Biochemist: The target is a zinc-ribbon domain-containing protein from Metallosphaera hakonensis, possibly just one domain of it.

Target sequence: MVLVCPACGQSNPDGSTFCGYCGRQLVSSPLQGSSPSPAVPYSQPSTQNPTQLQPQPGGETALYMIQIAGLDPEMKPGSVLLTDRRILYSHTVYLKNESTGSTAGMKVPMIATDIATAVIRLRNIMKIRDIASSIPSNEIIKELRIPMTSAPQLINPRELLYGEIREVQIESAPFMNGTRVEFRSHSFLRVRLEIEVPNVNPQNMVYIFHDTPLRNNIRTKF

Our starting minibinder, 89 residues long: MTPEELLKEMEKMLPNLNPEIREFLEEQIKVLRKLIEKGAVTDEDLEELKKLFQRFKEINKKGDMEALIKLFIEMYRFLYKIWRKERRR

Backbone model:
């Protein structure tokens, strides 16, 4: 009788304690009176299995999650997911319910509109700083490198394709103790998305984008 | 000091500010200029604006960004109060 290793599928002699091929402990009775699998889980096989090193054919890969950022024009709290194919971002519906009395397209006295917009933006900056204070600075951006099917799902995400982006401009954001990132379109009249990332310095943000298709289109202003 | 002189002192700070801080102060200068042109800034308003601007200089020198954000909100709200008063005349 042979014992088939559940991790690598190789046959082992009956009575083997460990697989001779991968080193996995076999279920043969190492201690007859106890199944002493300590509560040590086999939590590592999927990450250490050589078959997990195969490229994921045709699949989208989630690269980085920016867990908290401010999204312009009002610095609304949100999250940004960078993949190998696109940028996904999400606003919260909470900010749409602010009682600012949005004036887009209205003929409102400019003084009142300018003040309201600035105060909303500054208040959102404070809110983002508060959220970020509960997150270690080195975890504001999480490296993922996982299939999109396993990635965190943003609520009602919006999409930017890398092909729509001429350059990514990176500069400091002092109020956030962090970095301002502008995704600029091929139309010189349009910035497609502006975000500020708290507690991440601009050089580290440059390194993040080196892993994306924008690696040759980074402009720094710091 | 006159309101126009205060405005000039605020403008002198702009070249030395980080771009984000400069953007917000520039907007406040723009609003304040319009209020001065309308004759809306009383002597009492001017004294409060001077106190706010002195606090701005001290906080900005220390680099306390949280305090600076809060101060900018205070300054904008004060300008709004002046504007509301002027609108009702």
């Amino acid at each position: 009788m042979v014992l088939v290793c559940p991790a690598c599928g190789q046959s082992n002699p009956d009575g083997s304690t460990f697989c001779g091929y991968c080193g996995r402990q076999l279920v043969s009775s190492p201690l007859q009176g106890s199944s002493p699998s300590p509560a040590v889980p086999y939590s590592q096989p999927s990450t250490q299995n050589p078959t997990q090193l195969q490229p994921q054919p045709g699949g989208e890969t989630a690269l980085y999650m920016i867990q908290i950022a401010g999204l312009d024009p009002e610095m609304k709290p949100g999250s940004v997911l960078l993949t190998d194919r696109r940028i996904l971002y999400s606003h919260t519906v909470y900010l749409k319910n602010e009682s600012t009395g949005s004036t887009a397209g209205m003929k409102v006295p400019m003084i009142a509109t300018d003040i309201a917009t600035a105060v909303i933006r500054l208040r959102n900056i404070m809110k983002i700083r508060d959220i970020a204070s509960s997150i270690p600075s080195n975890e504001i951006i999480k490296e993922l490198r996982i299939p999109m099917t396993s990635a965190p799902q943003l609520i009602n995400p919006r999409e930017l394709l890398y092909g729509e982006i001429r350059e990514v401009q990176i500069e400091s954001a002092p109020f956030m103790n962090g970095t301002r990132v502008e995704f600029r379109s091929h139309s010189f009249l349009r910035v497609r998305l502006e975000i500020e990332v708290p507690n991440v310095n601009p050089q580290n943000m440059v390194y993040i984008f080196h892993d994306t298709p924008l690696r040759n289109n980074i402009r720094t202003k710091f | 000091m006159t309101p126009e002189e205060l405005l000039k002192e605020m403008e002198k700070m702009l070249p030395n500010l980080n771009p984000e801080i400069r953007e917000f102060l520039e907007e406040q200068i723009k609003v304040l200029r319009k209020l001065i042109e309308k004759g809306a800034v009383t002597d009492e308003d001017l004294e409060e604006l001077k106190k706010l601007f002195q606090r701005f200089k001290e906080i900005n020198k220390k680099g306390d960004m949280e305090a600076l954000i809060k101060l900018f909100i205070e300054m904008y709200r004060f300008l709004y109060k002046i504007w509301r008063k002027e609108r009702r005349r």

Where does it sit?

Structural biologist: Its second and fourth helices face a largely hydrophobic target helix, Ile111 to Met126, and a neighbouring patch around Pro174 and Phe175. All structures and outcomes here are computed, not measured.

Biochemist: Each trial mutates the best design so far, the template. R77G: good idea or bad idea?

Structural biologist: Good idea; predicted affinity rises. The binder's Arg77, on helix 4, lies near the target's Arg123. Glycine makes no steady contact, so the gain probably comes from removing repulsion. Gly77 joins the template.

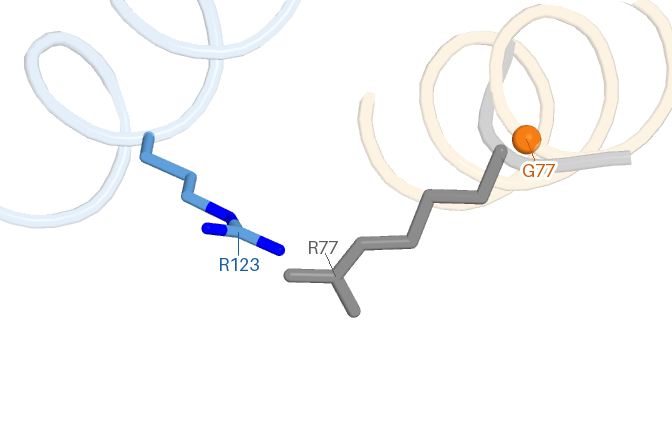
R77G near target Arg123, with the old side chain gray, the new residue orange and the target blue. Only one of the repeated predictions is pictured each time, with dashes for its possible hydrogen bonds; only those that persist from model to model count as bonds in the text.

Biochemist: Is the binder improved by F72H with Y80L?

Structural biologist: It appears so in the prediction. On helix 4, His72 keeps phenylalanine's contacts with target Leu122 and Phe175, and Leu80 keeps tyrosine's with Ile115. Elsewhere, binder Glu20 gains packing against target Arg180 and Glu196, and binder Ile21 against Pro174. Both mutations carry forward, though neither can be credited alone.

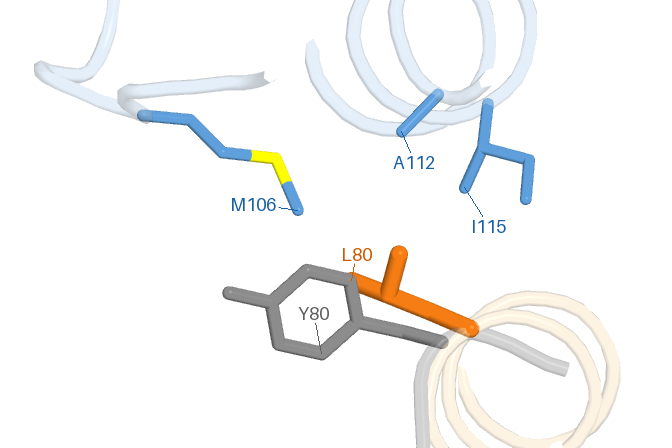
Y80L with target Met106, Ala112 and Ile115.

Biochemist: How would you classify E20D: enhancing, neutral or detrimental?

Structural biologist: Strongly detrimental to predicted affinity. Glu20, on helix 2, lies against the target's Ala173, Pro174, Phe175, Arg180 and Glu196, and hydrogen-bonds to Phe175's backbone. Aspartate keeps that bond and gains a salt bridge to Arg180, but packs only against Pro174 and Phe175. Reach seems to matter as well as charge. Glu20 stays.

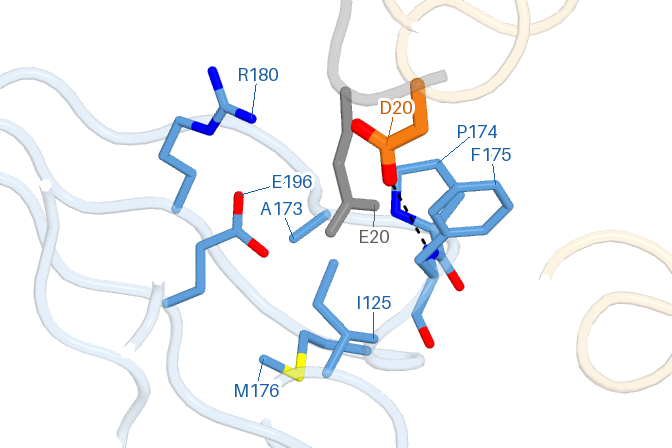
E20D with target Ala173, Pro174, Phe175, Arg180 and Glu196.

Biochemist: Does E20L improve or worsen binding?

Structural biologist: It greatly worsens predicted binding, and no reliable bound arrangement emerges. Leucine's side chain cannot hydrogen-bond, which may make it a poor substitute at this partly polar spot. We keep the template.

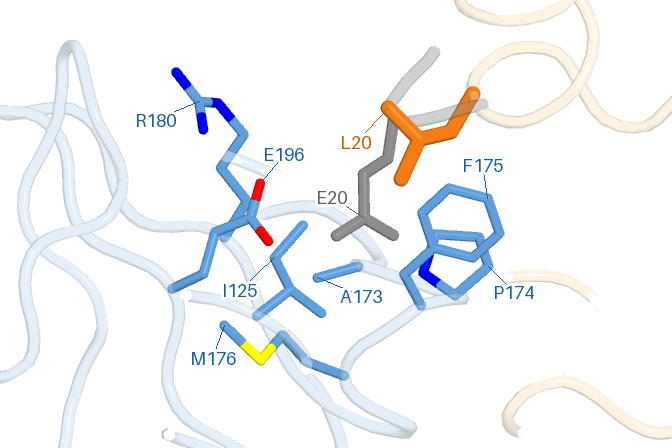
E20L with target Pro174, Phe175 and Arg180.

Biochemist: I21L plus I69V: good idea or bad?

Structural biologist: Bad; predicted binding drops sharply. The binder's Ile21 touches target Pro174 and Phe175, while its Ile69 touches Leu122, Met126 and Phe175. Reshaping one and shortening the other may loosen the fit around Phe175, but the complex is too uncertain to blame either. Both isoleucines stay.

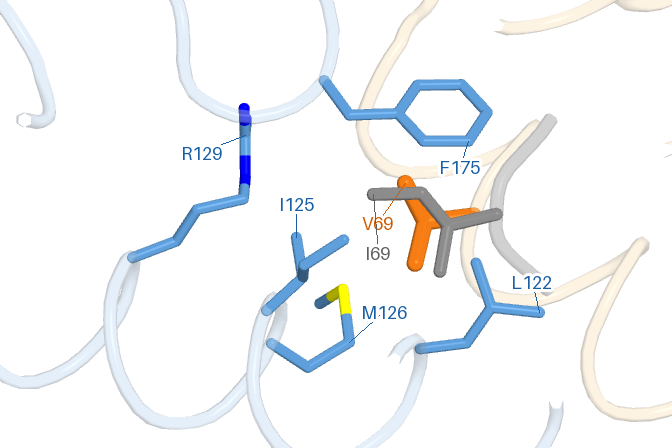
I69V with target Leu122, Met126 and Phe175.

Biochemist: Does W83R improve the binder?

Structural biologist: Apparently not; modelled binding is far worse. Trp83, on helix 4, covers the target's Pro109, Ile111 and Ala112. Arginine finds no lasting contact, and binder Glu20 and Ile21 lose some packing too. A flexible, charged chain probably suits this nonpolar patch poorly, so it is dropped.

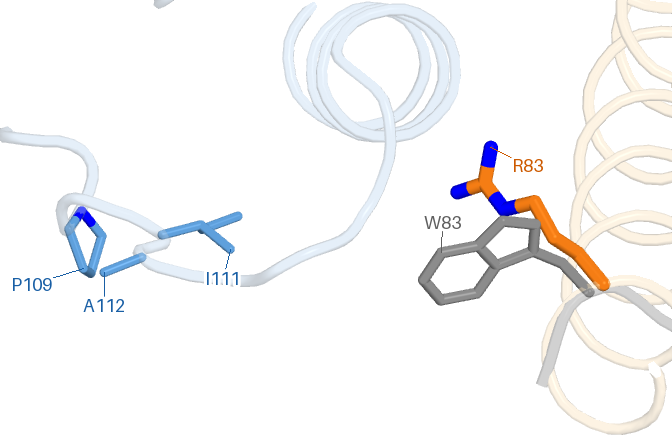
W83R with target Pro109, Ile111 and Ala112.

Biochemist: And how would you classify W83M?

Structural biologist: Strongly detrimental, by prediction. Methionine touches target Ile115 instead of tryptophan's three partners, and the same distant packing is lost. Hydrophobicity alone seems insufficient; a broad ring may be needed. Trp83 remains.

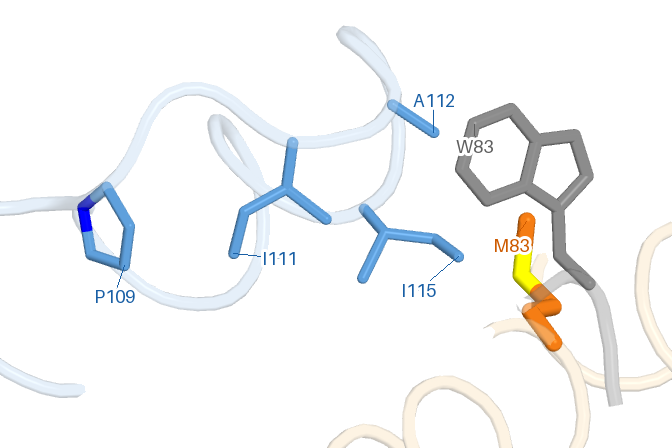
W83M with target Pro109, Ile111, Ala112 and Ile115.

Biochemist: Can you tell me whether E23R helps or hurts?

Structural biologist: It hurts predicted binding badly. In the template, Glu23 on helix 2 forms a salt bridge with target Arg180. Arginine presumably turns that attraction into repulsion, and binder Asn18 and Glu20 also lose contacts. We keep Glu23.

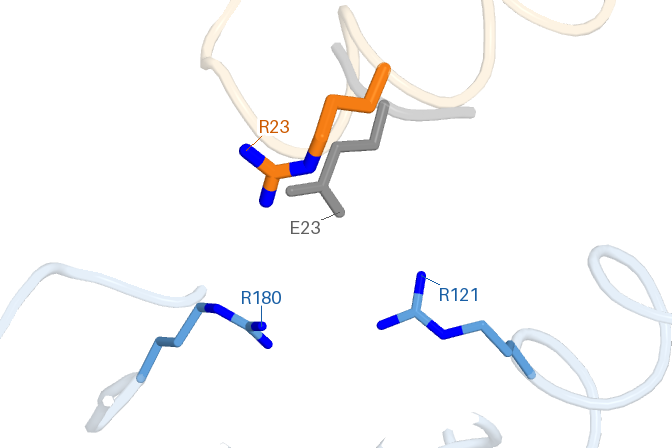
E23R with target Arg121 and Arg180.

Biochemist: V31I: good idea or bad?

Structural biologist: Good; computed affinity rises. Both side chains pack from helix 2 onto target Ile115, and isoleucine's extra carbon may fill the space better. Binder Glu27 also stops packing against the like-charged target Asp114, which might help. Ile31 enters the template.

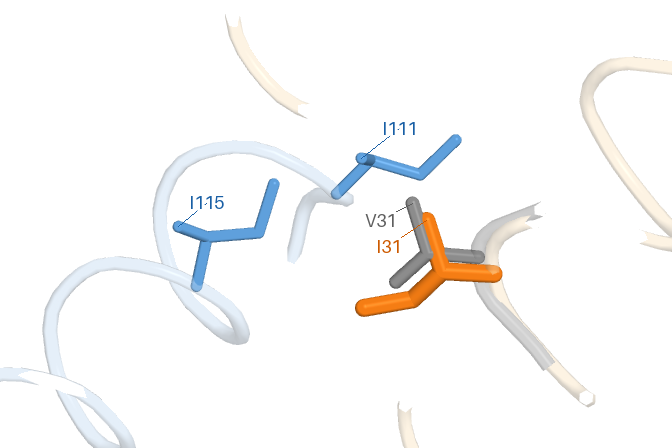
V31I with target Ile111 and Ile115.

Biochemist: Is the binder improved by E23D with E27D?

Structural biologist: It appears not; predicted binding worsens. Asp23 keeps the salt bridge to target Arg180. Glu27 sits near target Asp114, whereas Asp27 only grazes that residue and Ala118. Binder Asn18 also loses a hydrogen bond, and Glu20 some packing. The two shortenings cannot be judged separately, and neither is kept.

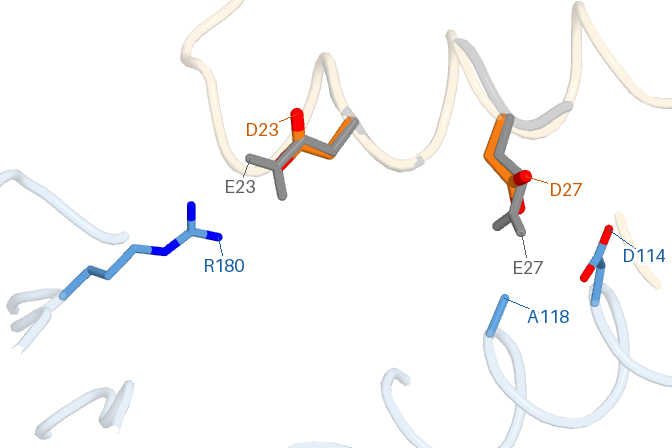
E27D and E23D with target Asp114, Ala118 and Arg180, the old binder overlaid on the new pose.

Biochemist: Is E20V enhancing, neutral or detrimental?

Structural biologist: Very detrimental in the model. Of glutamate's target partners, valine retains only Pro174. The hydrogen bond to Phe175 disappears, as does binder Glu23's salt bridge. Valine seems too short and nonpolar, so the template stands.

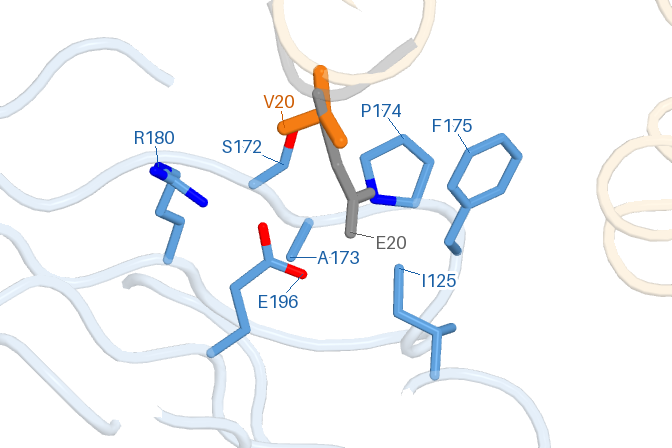
E20V with target Pro174, Phe175 and Arg180.

Biochemist: Does N18H improve or worsen binding?

Structural biologist: It worsens predicted binding. Asn18, in a binder loop, packs on target Pro174 and hydrogen-bonds to both the side chain and backbone of Ser172. Histidine loses the backbone bond, while binder Glu20 and Ile21 lose some packing, perhaps through a local shift. Asn18 stays.

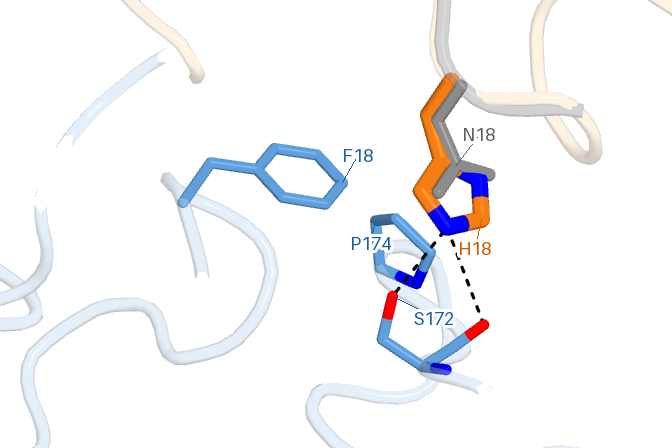
N18H with target Phe18, Ser172 and Pro174, the old binder overlaid on the new pose.

Biochemist: E20L together with I21M: good idea or bad?

Structural biologist: Bad; expected binding falls steeply, with no dependable placement on the target. Both template residues normally touch target Pro174 and Phe175. E20L alone already does this, so we learn only that Met21 doesn't rescue it. Neither carries forward.

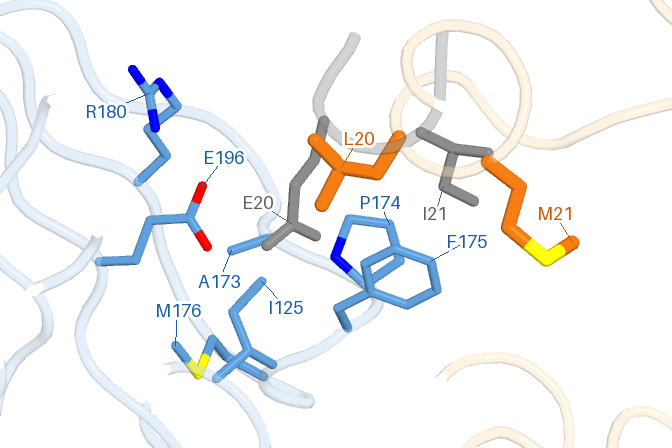
E20L and I21M with target Pro174, Phe175 and Arg180.

Biochemist: Is the binder improved by L80V?

Structural biologist: It seems not; predicted binding is much worse. The template's Leu80 spans target Ala112 and Ile115, but valine reaches only Ile115, and binder Lys34 loses target Ile111. Valine is probably too short, and it favors helices less. Leu80 stays.

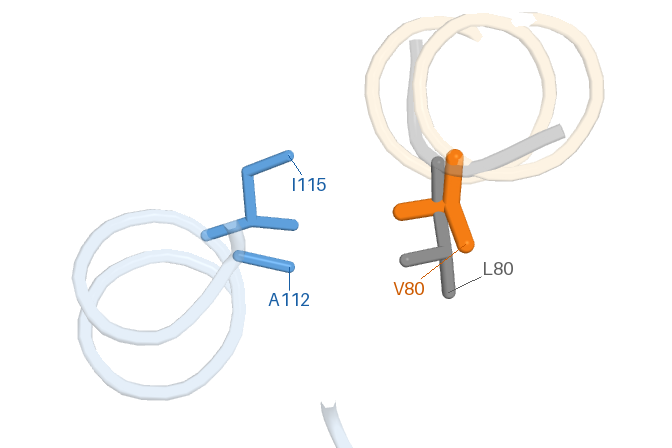
L80V with target Ala112 and Ile115.

Biochemist: How would you classify Y76I?

Structural biologist: Severely detrimental to predicted affinity, leaving no trustworthy pose. Tyr76, on helix 4, lies across the target's Ile115, Ala118, Val119 and Leu122. A smaller, branched side chain probably cannot cover those helical turns. We keep tyrosine.

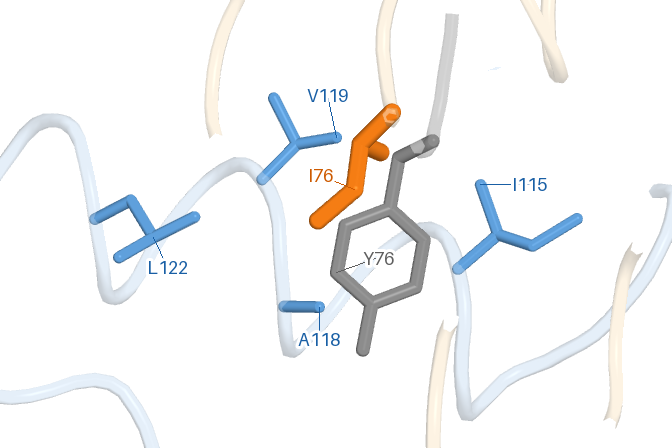
Y76I with target Ile115, Ala118, Val119 and Leu122.

Biochemist: Does E20K help or hurt?

Structural biologist: It hurts greatly, the prediction says. Lysine packs only on target Pro174, loses the bond to Phe175 and puts positive charge near Arg180. Binder Asn18's hydrogen bonds and Glu23's salt bridge go too. Glu20 stays, apparently needed for its length and carboxylate together.

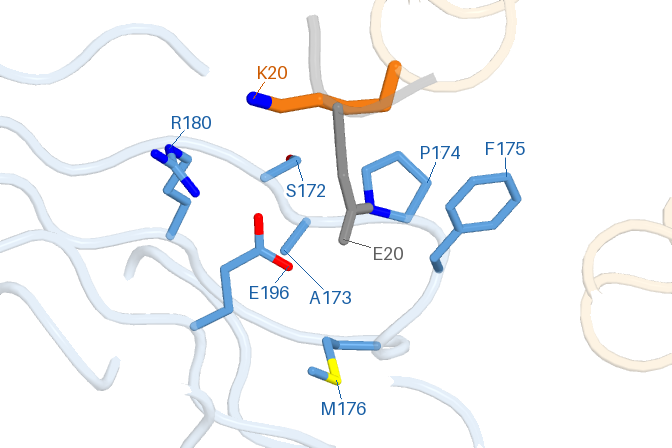
E20K with target Ser172, Pro174, Phe175 and Arg180.

Biochemist: N18Y: good idea or bad?

Structural biologist: Neither, really; predicted binding holds steady. Tyrosine gives up both hydrogen bonds to target Ser172 and packs against Ser172 and Pro174. Those bonds therefore seem replaceable, and histidine's setback may owe more to its neighbours' lost packing. The template is unchanged.

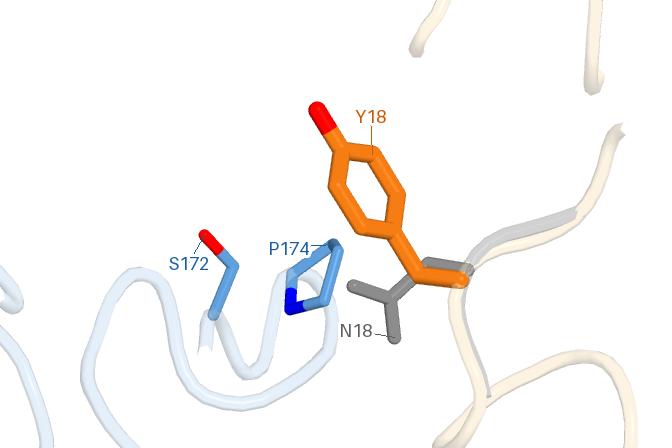
N18Y with target Ser172 and Pro174.

Biochemist: Is the binder improved by W83F?

Structural biologist: It appears not; modelled binding is about the same. In this template, tryptophan touches target Ile111 and Ala112, whereas phenylalanine touches Pro109 and Ile111. Given arginine and methionine, an aromatic ring seems to be what counts. Trp83 stays.

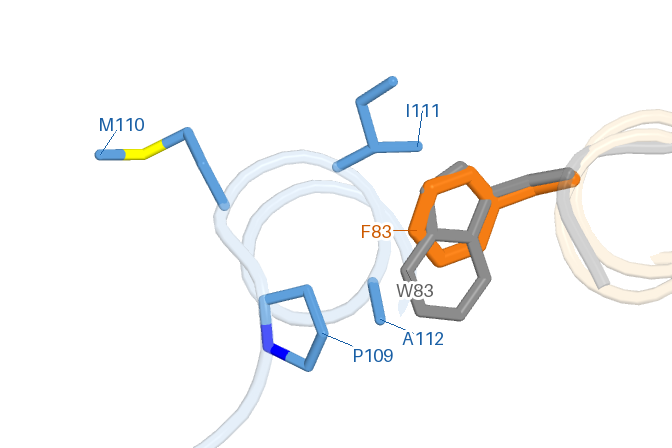
W83F with target Pro109, Ile111 and Ala112.

Biochemist: Which design comes out best overall?

Structural biologist: The one carrying V31I, F72H, R77G and Y80L. It has a confidently modelled interface and far better predicted binding than the start.

Its sequence: MTPEELLKEMEKMLPNLNPEIREFLEEQIKILRKLIEKGAVTDEDLEELKKLFQRFKEINKKGDMEALIKLHIEMYGFLLKIWRKERRR

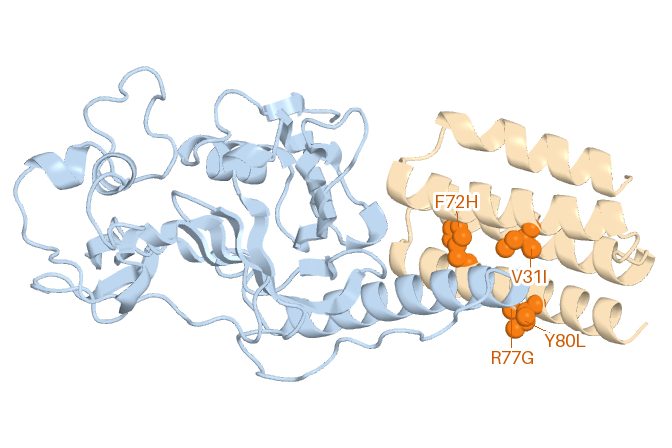
The final complex, target pale blue and binder pale orange, with side chains that differ from the start as orange spheres.

Biochemist: So what does this target want from a binder?

Structural biologist: Along the target helix, the predictions favor substantial hydrophobic side chains: the binder's Tyr76 across the middle, Ile31 and Leu80 against target Ile115, and an aromatic at binder position 83 over target Ile111. Around target Phe175 they favor keeping the binder's Ile21 and Ile69, although these are never varied alone. Binder Phe24 also packs broadly but is untested, and His72 is supported only alongside Leu80.

At the polar edge, they favor binder Glu20 hydrogen-bonding to the target backbone and Glu23 pairing with target Arg180, while binder position 18 accepts asparagine or tyrosine. They argue against replacing Glu20, shrinking Tyr76 or Leu80, losing the ring at 83, and placing positive charge near the target's Arg123 or Arg180.